User: The target is the bacterial glycine cleavage system H protein.

Target sequence: MKIEGYLFPDDLYYHKEHFWARVEGNTVTVGTTDFAQKLAGDIVFVELPSSGKTIEQGKPCGSMESGKWVGRIYAPISGKVESSNEELEDSPELVNESPYEKGWIFKVSPSNLQEDLKNLMKVDALGDFIKSEVERVKKTKG

Starting binder sequence: SLSPEDREERRYLIKKIERNSRLIRESTEKIRRAIRAIRSGRLSDEERREAIARILHNIRIILKLIELIQKILAKLQ

Here is the predicted structure of the unmutated complex.
Amino acid sequence: MKIEGYLFPDDLYYHKEHFWARVEGNTVTVGTTDFAQKLAGDIVFVELPSSGKTIEQGKPCGSMESGKWVGRIYAPISGKVESSNEELEDSPELVNESPYEKGWIFKVSPSNLQEDLKNLMKVDALGDFIKSEVERVKKTKG
Amino acid sequence: SLSPEDREERRYLIKKIERNSRLIRESTEKIRRAIRAIRSGRLSDEERREAIARILHNIRIILKLIELIQKILAKLQ
């Protein structure tokens, strides 16, 4: 689905800090959205969470950097990190080129999945949120 | 001779070098602009501190990009 010209796949859950979660059984894959990667610009470095780290929904668990931006990676789901995408250490541009596939960031074994999902959005609830975020970004540029 | 997959992989690695080289040039220009602003003598103390921070940030970015290019070159050998 496209909202304000940005791609949002229908099968994902979306966090307000612009991270997506793909739920596949007992594993949740996490990445950043098409909107967020376009806003950030060319990614040069990703600080990945370590395997085994306990993370909490809405709290930082890593970071990303471009020539114009430094931002935190916020956990969309609480749990334990199963693995991180080590390919991003050598190929951070995958976040830009393939945010929903090759640019995934980490996988989580969730500890409170059903409650955490209540705090996330599906595509049918994204419209007004993304429109307001586009307007917010325009105002901060001015 | 190289397979189609190997030729495609080499082209992709070369494009990554070109991307990272472009980004080095962009970060270098950001450093140059910040130096010119400092040399103008027109910055407040706060603006000068911000310009120095941009220089340091872009130096870090260039170092990361050089590291990435070195890794790509190792794969091309």

All structures here, and all verdicts on whether an edit helps, hurts or preserves binding, are computed rather than measured.

Is binding to the target worse or better with L23N?

Advisor: Worse, by prediction, so the starting design remains the incumbent, the best so far. Leu23, on the binder's first helix, rests against the target's Asp42. Asn23 keeps that contact and adds a hydrogen bond to it. The new bond apparently does not make up for losing leucine's nonpolar shape, perhaps because polar groups must shed water to pair up.

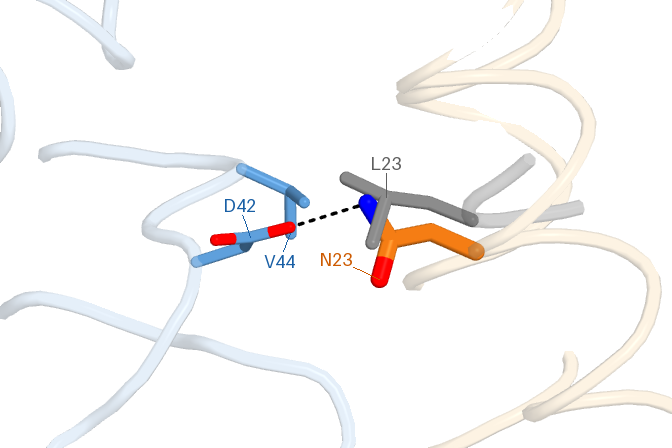
L23N is shown with the old side chain in gray, the new one in orange, and target residues Asp42 and Val44 in blue. In every panel, a dashed line is a polar contact in that particular model; only those that persist from model to model count as bonds in the text.

User: Is N58E expected to be affinity-enhancing or affinity-reducing?

Advisor: It is expected to be reducing. Asn58, on the binder's second helix, only grazes the target's Gly67, as does Glu58. The differences lie nearby: binder His57 loses its hydrogen bonds to the backbone of target Ser66 and Gly67, and binder Ile61 comes away from that glycine. A longer, charged side chain may disturb how the helix sits here.

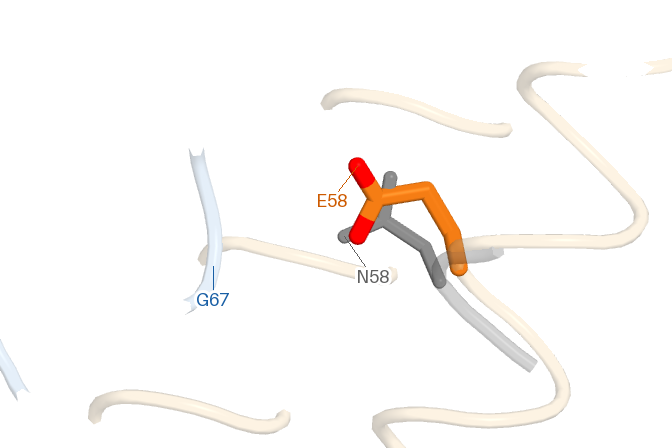
N58E is shown beside the target's Gly67.

User: I'm worried E18R might wreck binding. Should I be?

Advisor: No, it is predicted to enhance binding, and this variant becomes the incumbent. Neither Glu18 nor Arg18, on the binder's first helix, holds a lasting contact with the target, and binder His57 loses its hydrogen bond to the backbone of target Gly67, so the contacts do not explain the gain. Replacing a negative charge with a positive one may suit this acidic site from a distance.

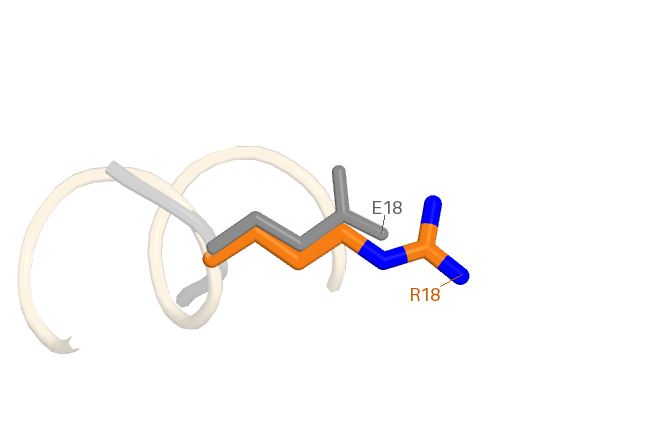
E18R is shown with no target residue near enough to draw.

User: Does the D6E variant enhance binding of the binder to the target?

Advisor: No, predicted binding is essentially unaltered, and the incumbent keeps E18R alone. Position 6 lies early in the binder's first helix, where neither residue engages the target. The edit lengthens the side chain and keeps its charge, which probably gives the target little to sense.

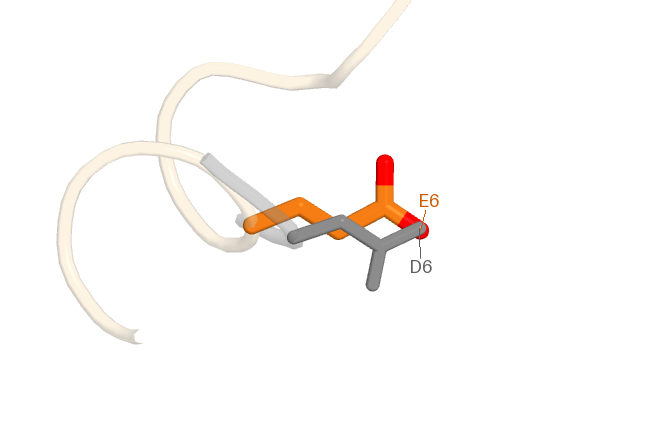
D6E is shown with no target residue within drawing range.

User: Good or bad for binding: K71H?

Advisor: Bad, with a large predicted loss. Lys71, on the binder's second helix, forms a salt bridge with the target's Asp90. His71 still touches that aspartate and hydrogen-bonds to it, but histidine is shorter and mostly uncharged at neutral pH. The charge pair seems to be what matters, and a salt bridge gained between binder Arg19 and target Asp42 does not compensate.

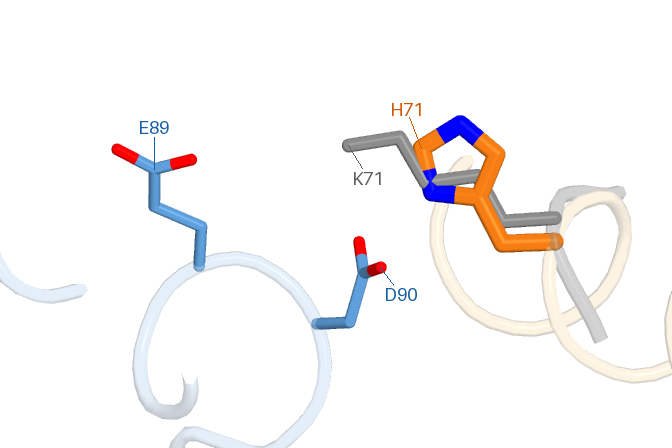
K71H is shown with the target's Glu89 and Asp90.

User: How would K71M change the interaction with the target?

Advisor: It would greatly weaken it, according to the prediction. Methionine is long and flexible like lysine but cannot form the salt bridge to target Asp90. The variant has no reliable placement on the target, so its contacts cannot be read. Together with K71H, this suggests that binder position 71 needs its positive charge.

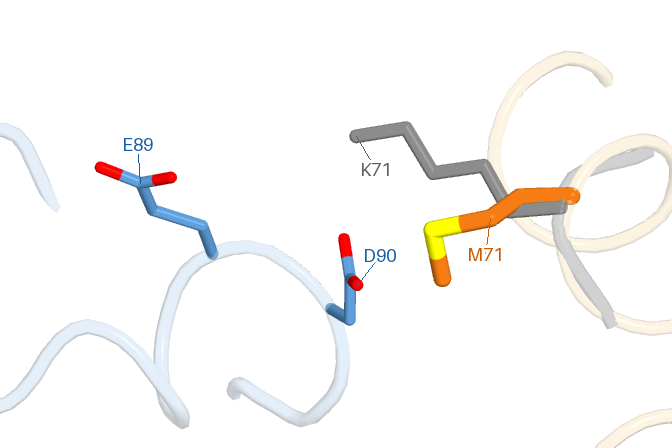
K71M is laid onto the incumbent's pose, next to target Glu89 and Asp90.

User: Is binding to the target worse or better with L65F?

Advisor: Far worse, as modelled. Leu65, on the binder's second helix, makes a hydrophobic contact with Val44 on a target strand. With phenylalanine, no trustworthy bound arrangement emerges. Both side chains are nonpolar, so the likely trouble is that the larger, rigid ring does not fit.

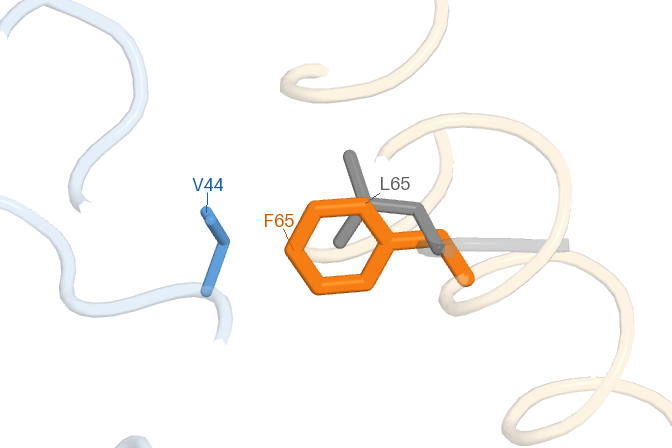
L65F is shown with the target's Val44.

User: Is R19H expected to be affinity-enhancing or affinity-reducing?

Advisor: It is expected to be reducing. In the incumbent, Arg19 on the first helix hydrogen-bonds to the backbone of target Ile43 and lies against target Glu93, forming a salt bridge with it. His19 keeps only the packing, and binder Lys16 also loses its packing and salt bridge with that glutamate. Histidine seems to lack the reach and charge to link these parts of the target.

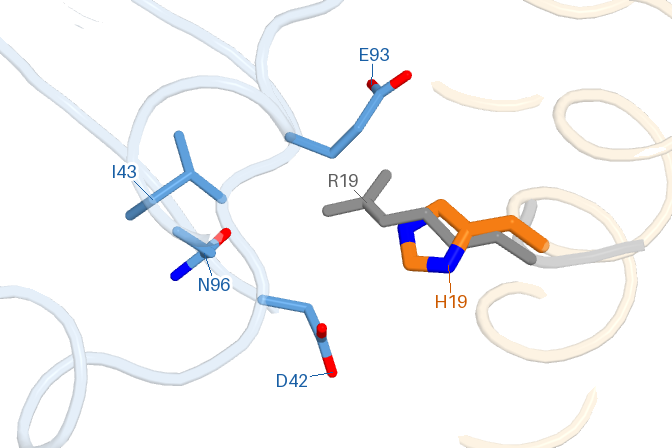
R19H is shown among target residues Asp42, Ile43, Glu93 and Asn96.

User: I'm worried N58T might wreck binding. Should I be?

Advisor: Yes, binding is predicted to worsen. The binder's Asn58 brushes target Gly67, whereas Thr58 makes no consistent contact. Binder Ile61 also loses its packing against target Ser66 and Gly67, although binder Arg19 gains a salt bridge to target Asp42. As with N58E, the cost may come through unsettling that neighboring isoleucine.

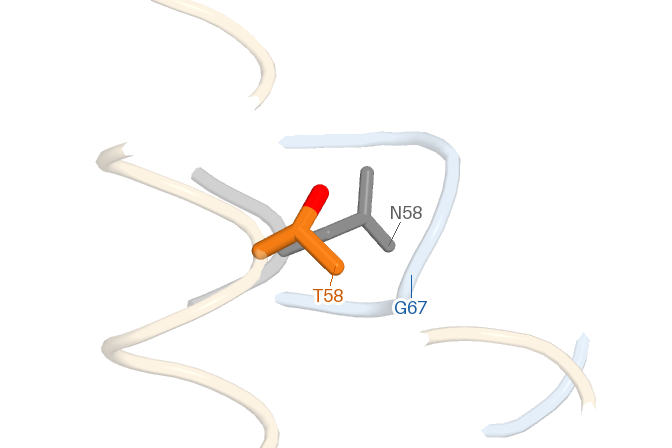
N58T is shown near the target's Gly67.

User: Does the L23F variant enhance binding of the binder to the target?

Advisor: No, it sharply reduces predicted binding. The binder's Leu23 sits against target Asp42, but the Phe23 variant cannot be placed with confidence. Since both asparagine and phenylalanine fall short, the position probably depends on leucine's size and shape as well as its nonpolar character.

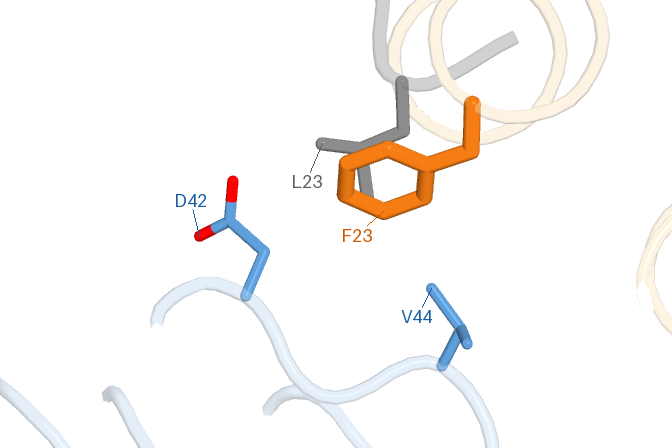
L23F is shown with the target's Asp42 and Val44.

User: Good or bad for binding: Y12H?

Advisor: Neither good nor bad in the prediction, so the incumbent stays. Tyr12, on the binder's first helix, only skims the target's Glu93, Leu94 and Glu97, and His12 has no persistent contact. Such a light touch appears to cost little when removed.

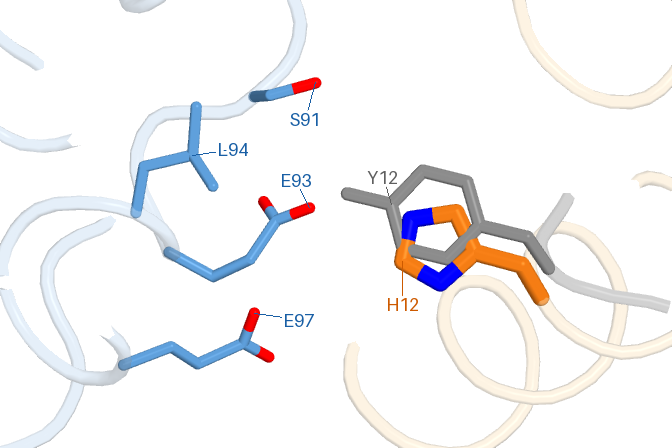
Y12H is shown with target residues Ser91, Glu93, Leu94 and Glu97.

User: How would L23E change the interaction with the target?

Advisor: It is predicted to weaken it severely. The edit replaces the binder leucine that lies against target Asp42 with another acidic residue. Repulsion could add to the loss of leucine's fit, though the modelled complex is too uncertain to show that.

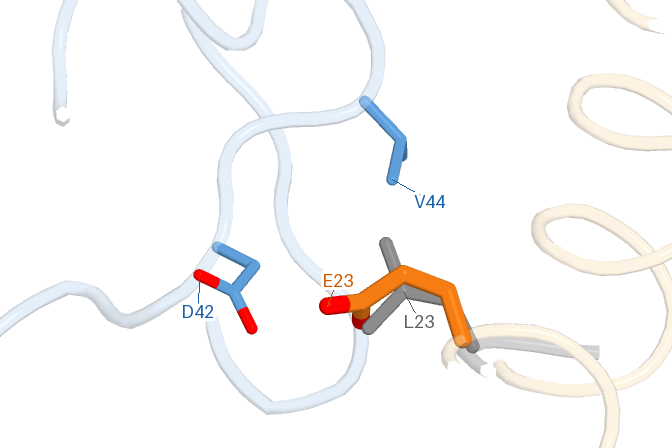
L23E is shown beside target Asp42 and Val44.

User: Is binding to the target worse or better with L65A?

Advisor: Worse, by prediction. The binder's Ala65 no longer reaches target Val44 as leucine does. Binder Ile61 loses contact with target Ser66, and binder Arg19 trades its salt bridge to target Glu93 for packing against target Asp42. New contacts from binder Tyr12 to target Glu93 and Glu97 do not offset this. Alanine seems too small here, and phenylalanine too large.

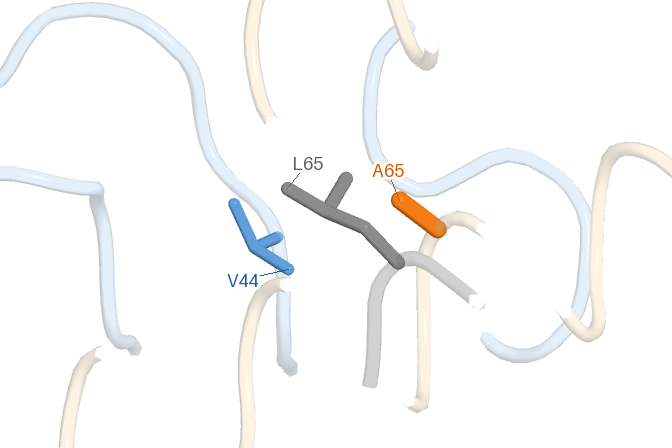
L65A is shown opposite the target's Val44.

User: Is R60Y expected to be affinity-enhancing or affinity-reducing?

Advisor: It is expected to be reducing. Arg60, on the binder's second helix, forms a salt bridge with Glu65 on a target strand. Tyr60 instead leans on that glutamate and hydrogen-bonds to it. As with K71H, a neutral hydrogen bond looks like a poor substitute for an opposite charge.

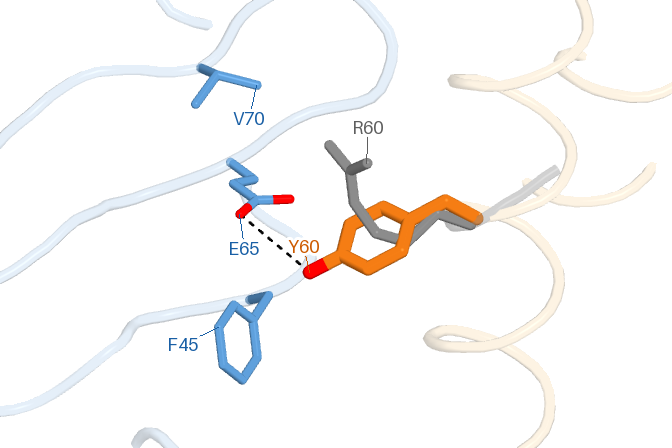
R60Y is shown with the target's Phe45, Glu65 and Val70.

User: I'm worried I72A might wreck binding. Should I be?

Advisor: No, binding is predicted to improve, and I72A joins E18R in the incumbent. Neither Ile72 nor Ala72, on the binder's second helix, makes a stable target contact. On the other helix, binder Tyr12 gains a hydrogen bond and packing with target Glu93, while binder Arg19 exchanges its salt bridge to that glutamate for a hydrogen bond to target Asn96. The effect is presumably indirect, with small, helix-favoring alanine perhaps letting the helices settle differently.

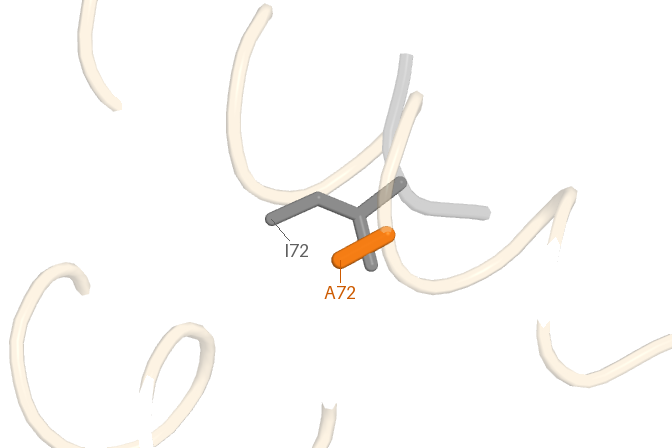
I72A is shown with no target residue close enough to appear.

User: Does the L23H variant enhance binding of the binder to the target?

Advisor: No, predicted binding falls far below the new incumbent's. Where the binder's Leu23 nestles against target Asp42, histidine yields no dependable bound structure. Its ring is both rigid and polar, which fits the idea that this spot prefers a medium-sized aliphatic side chain.

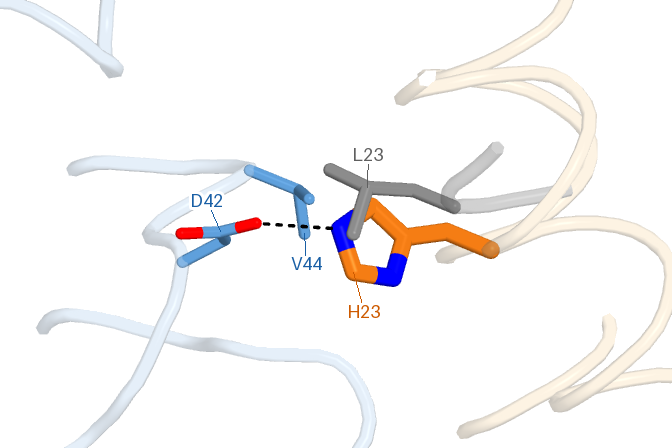
L23H is shown near the target's Asp42 and Val44.

User: Good or bad for binding: I61F?

Advisor: Very bad, as computed. Ile61, on the binder's second helix, packs against the target's Val44, Ser66 and Gly67, and Phe61 touches the same residues. Around it, binder Arg22 loses its salt bridge to target Asp42 and binder Tyr12 its packing on target Glu93, while gains include a salt bridge from binder Lys75 to target Asp90. These mixed changes do not explain so large a drop, though the bulkier ring may shift the whole binder.

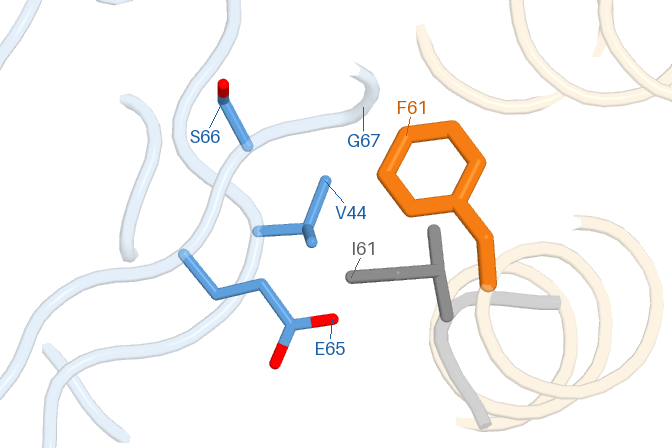
I61F is shown with target residues Val44, Glu65, Ser66 and Gly67.

User: How would N58F change the interaction with the target?

Advisor: It would weaken it, according to the prediction. The binder's Phe58 presses against target Gly67, which asparagine scarcely reaches. However, binder Lys30 and Ile61 both lose contact with that glycine, and the isoleucine also leaves target Ser66. Every replacement tried at position 58 separates binder Ile61 from target Gly67, suggesting that asparagine serves mainly to let its neighbor pack.

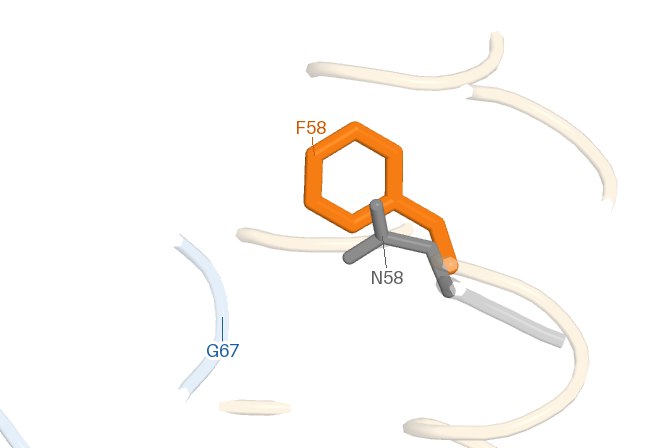
N58F is shown next to the target's Gly67.

User: Which design is best overall?

Advisor: It is the incumbent carrying E18R and I72A. It is predicted to bind far better than the starting design, and its interface is modelled with confidence.

Final binder sequence: SLSPEDREERRYLIKKIRRNSRLIRESTEKIRRAIRAIRSGRLSDEERREAIARILHNIRIILKLIELIQKALAKLQ

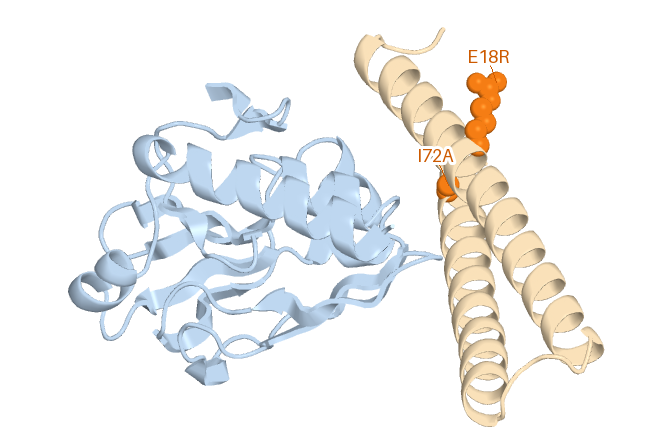
The whole final complex is shown with the target in pale blue, the binder in pale orange, and the binder's Arg18 and Ala72 side chains as orange spheres.

User: What does this target want from a binder?

Advisor: The predictions favor long, positively charged side chains facing the target's acidic residues. Binder Lys71 pairs with target Asp90 and binder Arg60 with target Glu65, while binder Arg19 reaches the target's Ile43 backbone, Glu93 and Asn96. Binder Lys16 and Arg22 also form salt bridges, to target Glu93 and Asp42 respectively, though no variant tests them directly.

They also favor medium-sized aliphatic side chains at the packing positions: binder Leu23 against target Asp42, binder Leu65 against target Val44, and binder Ile61 across target Val44, Ser66 and Gly67. Beside these, binder position 58 does best with asparagine among the residues tried. Away from direct contact, the binder benefits from Arg18 and Ala72.

The changes to avoid on the binder, by these predictions, are aromatic rings at 23, 61 or 65, polar or acidic residues at 23, and trimming 65 to alanine. The same goes for giving up the positive charge at 19, 60 or 71, even when the replacement still touches the target or hydrogen-bonds to it.